Reading mutations in a minibinder against a LysM domain-containing protein

An isoleucine sits on a strand of the target, a LysM domain-containing protein, offering a branched, hydrophobic side chain in a stretch flanked by charged loop residues.

Target sequence: MDEPEGKAPEEESSEEKDTPVTDEQKEEAGKEEYPTAEELPAAIAYGKLKTLMNIREMPDTSAEVVTIYKKNTLIEIVEFCAGWLKIKCPEATSGLAYVLNSADTYAFTASKIYTVVPGDNLWKIAEKELGDGSRCADIRALNGLTSNAIRVGMKLLIP

The binder has 64 residues and three helices, and at the outset it cannot be placed on the target with confidence.

Starting binder sequence: QPTYKELAEDAREAADQLEKMGLTKYANMLRDLAKEAENKESSIPEIRRRFKAILYRAAAALAQ

Co-folded model of the target and the binder:
Amino acid sequence: MDEPEGKAPEEESSEEKDTPVTDEQKEEAGKEEYPTAEELPAAIAYGKLKTLMNIREMPDTSAEVVTIYKKNTLIEIVEFCAGWLKIKCPEATSGLAYVLNSADTYAFTASKIYTVVPGDNLWKIAEKELGDGSRCADIRALNGLTSNAIRVGMKLLIP
Amino acid sequence: QPTYKELAEDAREAADQLEKMGLTKYANMLRDLAKEAENKESSIPEIRRRFKAILYRAAAALAQ
Repeated sequence: MDEPEGKAPEEESSEEKDTPVTDEQKEEAGKEEYPTAEELPAAIAYGKLKTLMNIREMPDTSAEVVTIYKKNTLIEIVEFCAGWLKIKCPEATSGLAYVLNSADTYAFTASKIYTVVPGDNLWKIAEKELGDGSRCADIRALNGLTSNAIRVGMKLLIP
Repeated sequence: QPTYKELAEDAREAADQLEKMGLTKYANMLRDLAKEAENKESSIPEIRRRFKAILYRAAAALAQ
């Protein structure tokens, strides 16, 4: 029986400026950053809430509300269910919960979070992640970057 | 980090939404928090922490 070497979840804060990525927001882009394949499903999309939303235990409007997330909260979507988004939710016992999937629920999605490694620049990242290095401008726009400067360990949302 | 003004506006917007849900107690707590932000009575990180806590407790009230 191996014990949890688990990392305790902590809290998030970084709704500061609410861009999809910032230096201080990067460390808190998600709740717990320590998923294993067996622990939680990987996020397949990311969104930002357009309004305050109930976060529910089951995909049903009568289900128990686990918590409420405010406007601009980043959500990690693990599954699109009929009429609902299944999301990572550290407040839920299972680590997963549901929010209504409607046009008013989220503003945009990103396909993944990319962590910058040695030797990267935005052109190279765009080439390998988007198939087109000239799309580095799309990465800049999504992440609110005013220049091509990046640093190792920086987390970037990829369209 | 949000400004005090932005925090107050966010708190009042959330309070209005909680009021629509019948959560007047928690809506009023958020309105009081908005006044705290406007008057700069506590730090921005503390106001943000309390904002999140009020929403969490409001959710528990819905669960009865």

Every statement about binding, like every structure, comes from computation rather than measurement. Each mutant is made from the current lead, the best design so far, and compared with it.

Mutant 1. With lysine 52 changed to tyrosine, leucine 55 to methionine and alanine 59 to valine, the binder's predicted affinity moves downward. All three lie in helix 3, which loses a charge and gains bulk. Neither design has a reliable placement, so contacts cannot explain the decline. The starting design remains the lead.

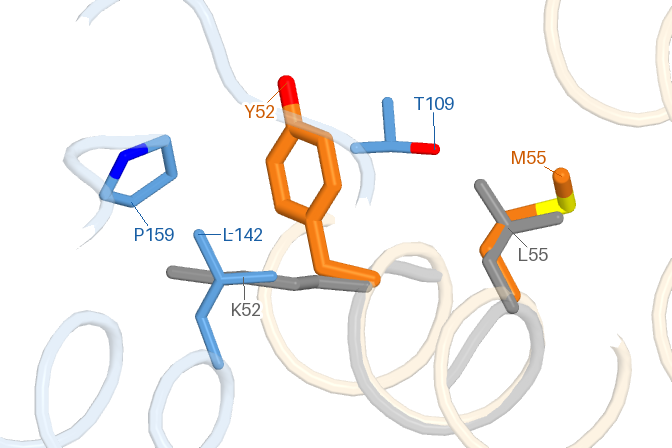
Lysine 52 to tyrosine and leucine 55 to methionine, with old side chains gray, new ones orange, and target Thr109, Leu142 and Pro159 blue. The close-ups each come from a single predicted structure, whose polar contacts are dashed; the description keeps to bonds found in a majority of the models.

Mutant 2. The variant with alanine 61 changed to glycine and leucine 62 to serine is predicted to bind more strongly than the current lead. The binder now settles on the target, yet neither of these smaller residues near the end of helix 3 makes a lasting contact, leaving the gain unexplained. Both mutations are carried forward.

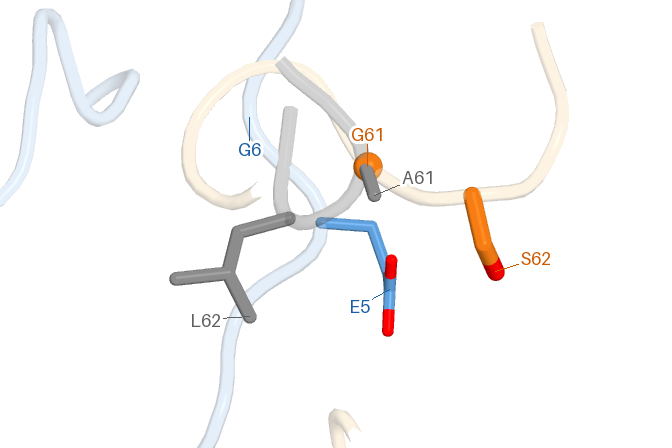
Alanine 61 to glycine and leucine 62 to serine, with target Glu5 and Gly6.

Mutant 3. For the binder carrying alanine 60 to lysine, modelled association is favored over the current lead. On helix 3, Ala60 only grazes target Ala8. In a shifted pose, Lys60 forms a salt bridge with target Glu64 and a hydrogen bond to the backbone of target Val66. A long, positive side chain probably reaches partners that a methyl group cannot. The mutation is kept.

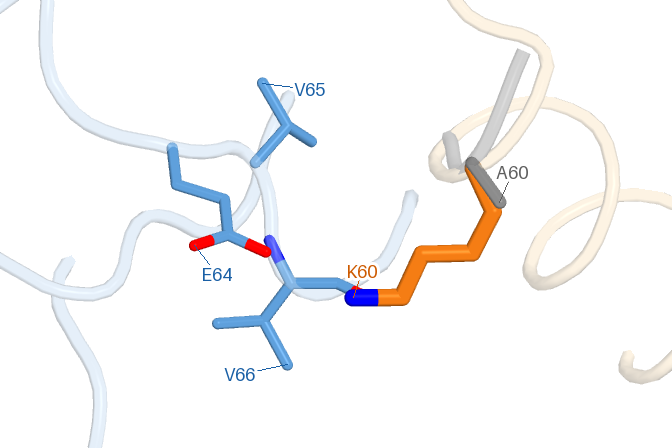
Alanine 60 to lysine, with target Glu64, Val65 and Val66.

Mutant 4. The expected effect on affinity of glutamine 1 to glutamate with leucine 55 to valine is severely detrimental. In the lead, the terminal Gln1 brushes target Arg151, while Leu55 in helix 3 rests against the strand isoleucine, target Ile68. The mutant has no dependable placement. Valine may be too short for that packing, though the added charge could also contribute.

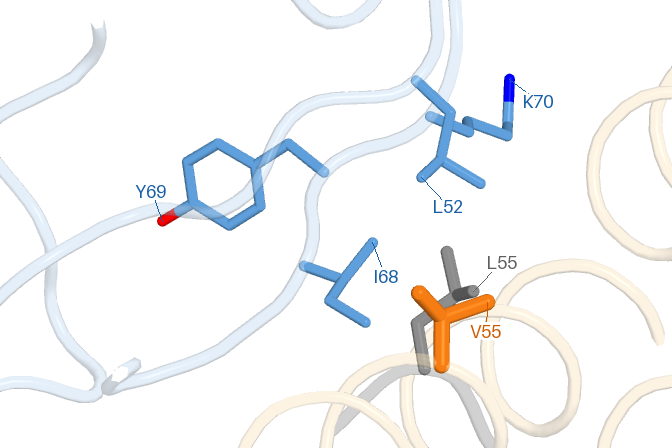
Leucine 55 to valine, with target Leu52, Ile68, Tyr69 and Lys70.

Mutant 5. Glutamine 17 to glutamate appears highly detrimental to predicted binding. From helix 1, Gln17 hydrogen-bonds to target Thr51 and lies against target Leu52; with glutamate, the binder's position becomes uncertain. Glutamate has nearly the same shape but is charged and lacks the amide's hydrogen-bond donor, suggesting that this particular lead depends on the bond to Thr51.

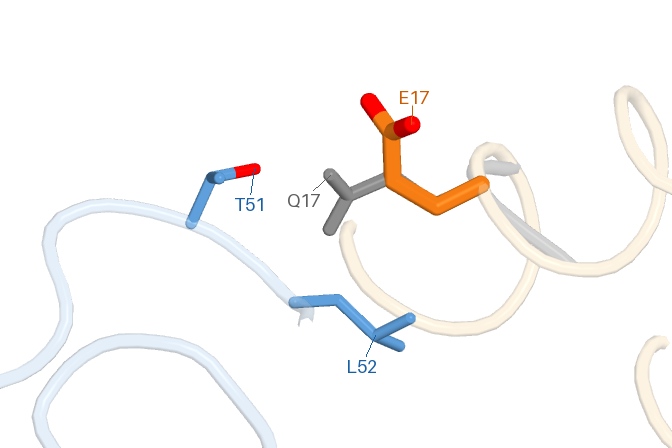
Glutamine 17 to glutamate, with target Thr51 and Leu52.

Mutant 6. Under arginine 49 to isoleucine and phenylalanine 51 to tyrosine, computed affinity drops steeply. Of these helix 3 residues, Arg49 has no regular partner, whereas Phe51 leans on target Lys70. The mutant no longer docks convincingly. Tyrosine's hydroxyl may fit poorly there, or the beta-branched isoleucine may unsettle the helix; the pair cannot tell us which.

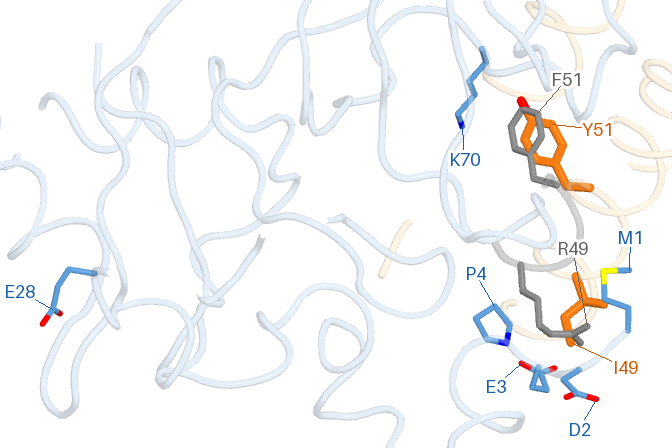
Arginine 49 to isoleucine and phenylalanine 51 to tyrosine, with target residues including Glu28 and Lys70.

Mutant 7. The variant combining threonine 3 to glutamate, glutamine 17 to leucine and tyrosine 56 to asparagine is predicted to bind far less strongly than the current lead. Thr3, in a loop, only skims target Arg151, but Gln17 engages target Thr51 and Leu52, and Tyr56 in helix 3 lies against target Glu91. No clear pose survives. Losing the hydrogen bond, the aromatic ring or both could be responsible.

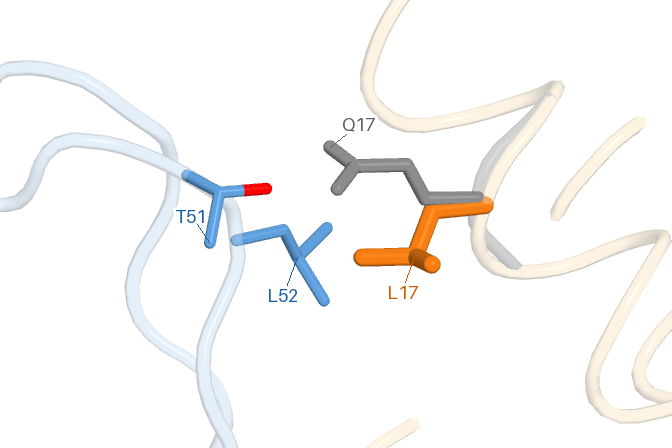
Glutamine 17 to leucine, with target Thr51 and Leu52.

Mutant 8. For the binder carrying glutamate 13 to aspartate and lysine 40 to glycine, predicted association is on par with the current lead. Glu13 in helix 1 forms a salt bridge with target Lys71, which the shorter aspartate scarcely reaches. Loop position 40 has no stable partner in either design. As the pose shifts, binder Asp10 meets target Lys70 and binder Lys60 hydrogen-bonds to the backbone of target Val65, perhaps compensating. Neither mutation is kept.

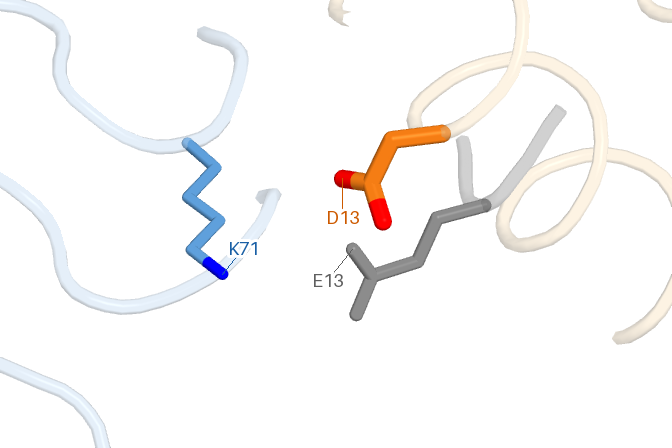
Glutamate 13 to aspartate, with target Lys71.

Mutant 9. The expected effect on affinity of tyrosine 56 to glutamate with arginine 57 to glutamate is detrimental. Where the tyrosine rested on target Glu91, Glu56 now puts one negative charge beside another, and the binder shifts. Position 57 stays free of persistent contacts. Repulsion and lost packing are plausible causes, although the two mutations are not tested separately.

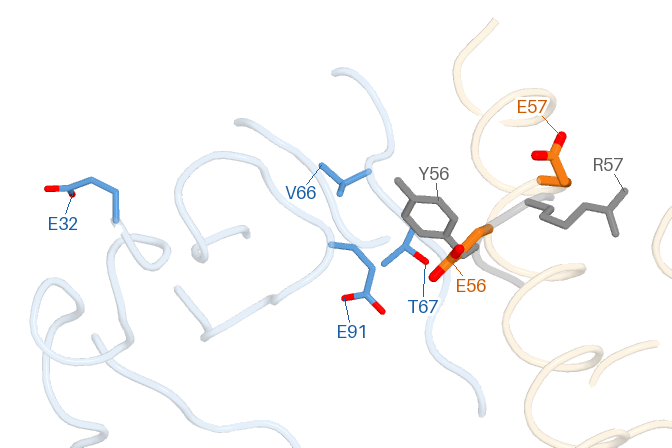
Tyrosine 56 and arginine 57 each to glutamate, with target Glu32, Val66, Thr67 and Glu91.

Mutant 10. Under serine 62 to leucine and alanine 63 to asparagine, predicted affinity moves upward. Neither old residue holds on to the target. In the adjusted pose, the restored Leu62 nestles against target Val65, while Asn63 touches target Glu64 and Val65 and hydrogen-bonds to the latter's backbone. A hydrophobic side chain beside an amide seems to suit this patch, even though binder Lys60 now lacks a steady partner. Both mutations join the lead.

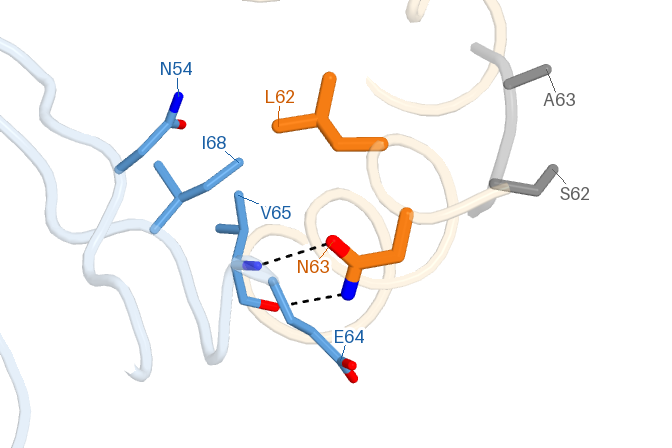
Serine 62 to leucine and alanine 63 to asparagine, with target Asn54, Glu64, Val65 and Ile68.

Mutant 11. Alanine 59 to glycine appears very damaging to modelled binding. Ala59 in helix 3 tucks against target Val65, Thr67 and Ile68, and without its methyl group the binder cannot be placed reliably. Glycine removes packing surface and makes a helix more flexible, either of which may matter in the pose this lead adopts.

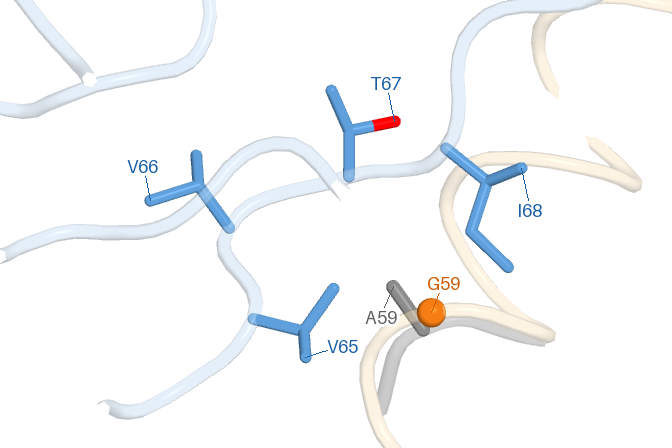
Alanine 59 to glycine, with target Val65, Val66, Thr67 and Ile68.

Mutant 12. The variant with glutamine 1 changed to threonine and leucine 55 to valine is expected to bind much less strongly than the current lead. Gln1 has no consistent contact here, Leu55 still presses on target Ile68, and the mutant lacks a trustworthy pose. Valine 55 has now accompanied two large losses, making it the likelier cause, though position 1 changes both times.

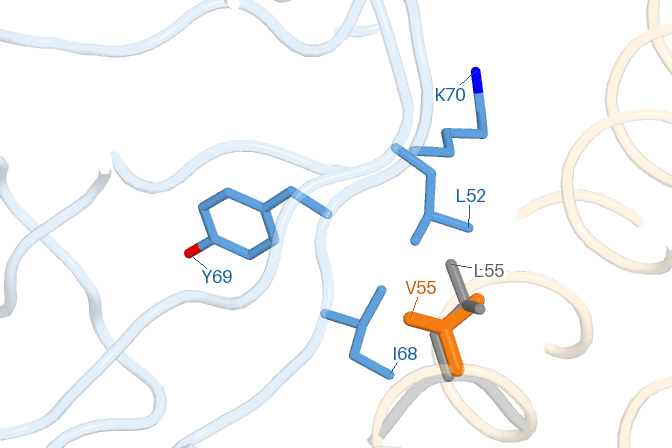
Leucine 55 to valine, with target Leu52, Ile68, Tyr69 and Lys70.

Mutant 13. For the binder carrying glutamate 13 to leucine, glutamine 17 to histidine and lysine 52 to arginine, computed association is strongly disfavored relative to the current lead. In the lead, Glu13 and Lys52 form salt bridges with target Lys71 and Glu91 respectively, and Gln17 bonds to target Thr51. The mutant's placement is unresolved. Leucine cannot pair with a charge, and histidine and arginine alter the geometry of polar groups, so any of the three could contribute.

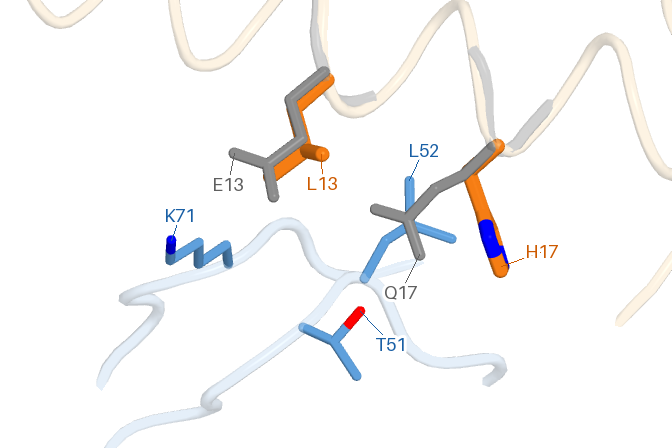
Glutamate 13 to leucine and glutamine 17 to histidine, with target Thr51, Leu52 and Lys71.

Mutant 14. The predicted effect on affinity of glutamine 17 to arginine, leucine 18 to tyrosine and phenylalanine 51 to valine is severely detrimental. In the lead, Gln17 meets target Thr51 and Leu52, Leu18 lightly touches target Leu52 and Ile68, and Phe51 lies on target Lys70. No convincing arrangement emerges for the mutant. The larger helix 1 residues may crowd the site, while valine offers less surface than the ring it replaces.

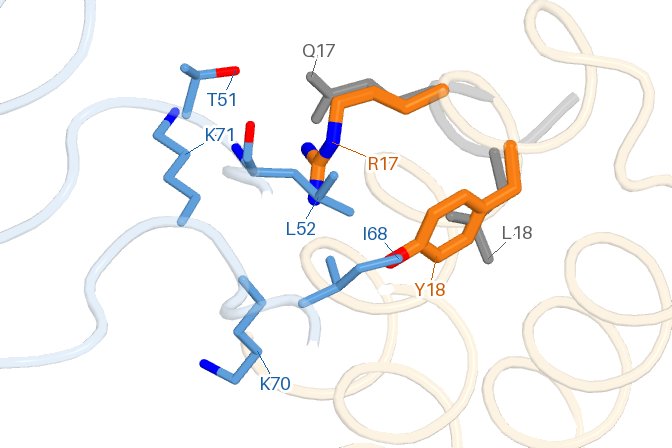
Glutamine 17 to arginine and leucine 18 to tyrosine, with target Thr51, Leu52, Ile68, Lys70 and Lys71.

Mutant 15. Leucine 55 to isoleucine with leucine 62 to valine appears highly detrimental to predicted binding. The leucines sit against target Ile68 and Val65 respectively, and replacing them leaves the pose in doubt. Both new residues are hydrophobic but branch close to the backbone, which changes their reach and suits a helix less well. Hydrophobicity alone is probably not enough at one or both positions.

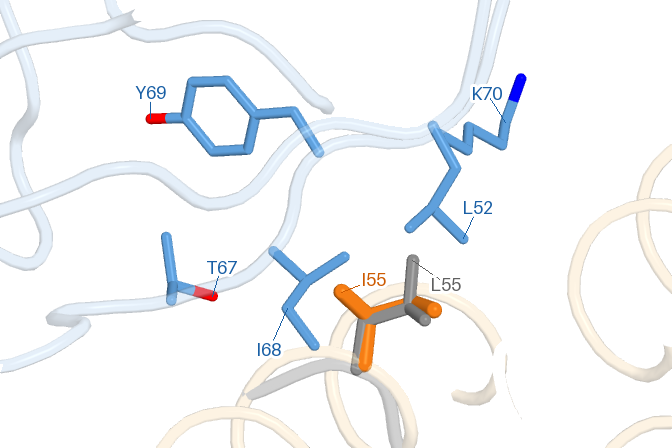
Leucine 55 to isoleucine, with target Leu52, Thr67, Ile68, Tyr69 and Lys70.

Mutant 16. Under arginine 48 to glutamate, alanine 59 to glycine and lysine 60 to arginine, modelled affinity moves upward. Position 48 in helix 3 gives up faint contacts with target Glu15 and Glu16, and Gly59 only grazes target Val65 and Ile68. Unlike the unpartnered lysine, Arg60 forms a salt bridge with target Glu64 and a hydrogen bond to the backbone of target Val65. The pose shifts, bringing binder Leu18 onto target Leu52 and binder Tyr56 onto target Thr67. These gains may offset a glycine that is costly alone, but no single mutation can be credited. All three are kept.

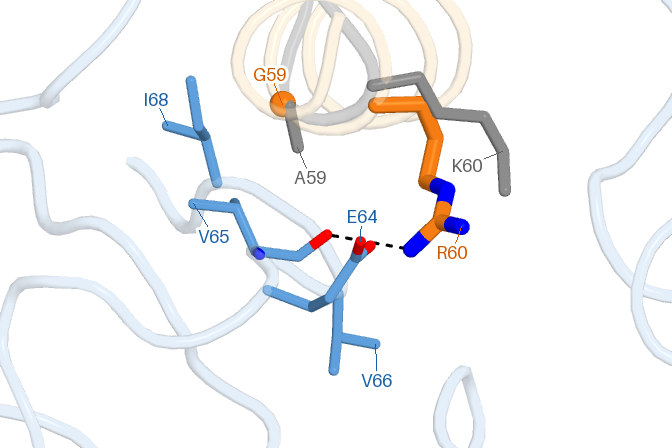
Alanine 59 to glycine and lysine 60 to arginine, with target Glu64, Val65, Val66 and Ile68.

Mutant 17. The variant with tyrosine 26 changed to lysine and tyrosine 56 to serine is predicted to bind far less strongly than the current lead. Position 26 in helix 2 has no lasting target contact either way. Tyr56 spans target Thr67 and Glu91, whereas serine hardly reaches Thr67. The shifted binder gains a backbone hydrogen bond between its Leu55 and target Ile68, but Arg60 loses both its interactions and Leu62 leaves target Val65. The ring at 56 may help seat this end of helix 3.

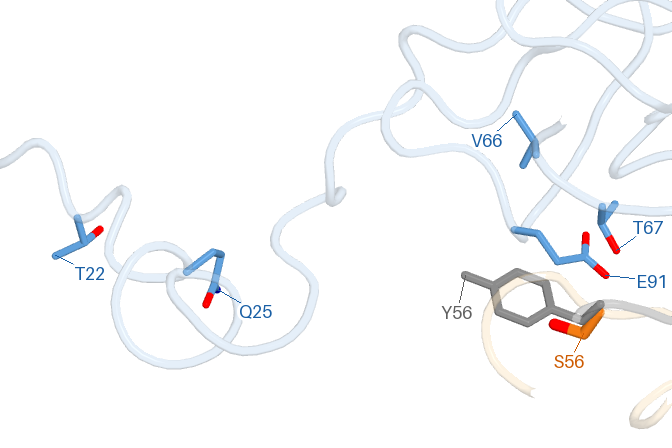
Tyrosine 56 to serine, with target residues including Val66, Thr67 and Glu91.

Mutant 18. For the binder carrying glutamine 17 to glutamate and threonine 24 to arginine, predicted association is on par with the current lead. In a shifted pose, Glu17 stays against target Leu52 but lacks the hydrogen bond to target Thr51. Position 24 in helix 2 has no firm contact before or after. The contrast with mutant 5 may reflect this lead's additional contacts or arginine balancing the added charge. Neither mutation is kept.

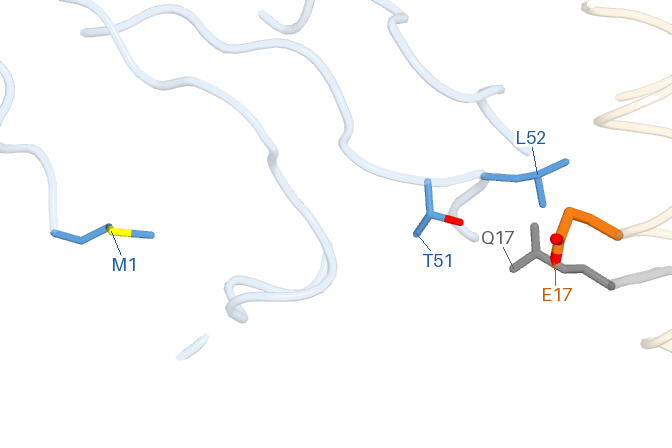
Glutamine 17 to glutamate, with target Met1, Thr51 and Leu52.

The best design overall is mutant 16, which has a confidently modelled interface and is predicted to bind far better than the start. Its net mutations are arginine 48 to glutamate, alanine 59 to glycine, alanine 60 to arginine, alanine 61 to glycine and alanine 63 to asparagine.

Final binder sequence: QPTYKELAEDAREAADQLEKMGLTKYANMLRDLAKEAENKESSIPEIERRFKAILYRAGRGLNQ

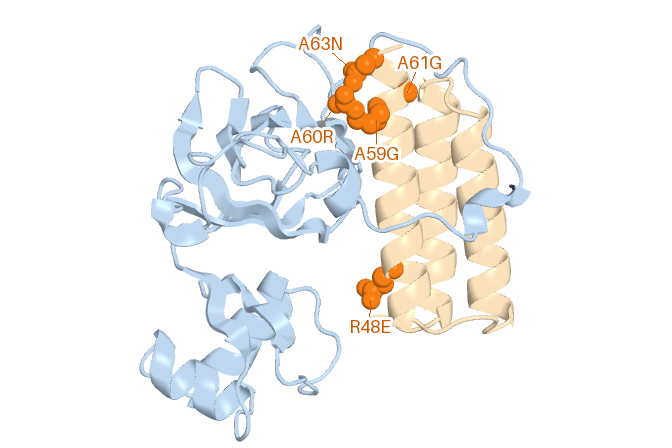
The whole final complex, with the target pale blue, the binder pale orange, and side chains that differ from the start as orange spheres.

The predictions favor a binder that lays helix 3 along the target from Glu64 to Lys70. The packing comes from leucines and aromatic rings: binder Phe51 on target Lys70, Leu55 on target Ile68 and Lys70, Tyr56 on target Thr67 and Glu91, and Leu62 on target Val65. Complementary charges surround them, with binder Glu13, Lys52 and Arg60 pairing with target Lys71, Glu91 and Glu64 respectively. Arg60 and the amide-bearing Asn63 also hydrogen-bond to the backbone of target Val65. From helix 1, Gln17 and Leu18 cover target Leu52, and the glutamine bonds to target Thr51.

The predictions disfavor designs with beta-branched residues at binder position 55, small or acidic residues at 56, or replacements for Phe51, although each was seen only alongside other mutations. Glutamine is the safest choice at 17. Glutamate there and glycine at 59 are each costly alone yet tolerated in a later combination, so both need to be judged with the surrounding sequence and pose.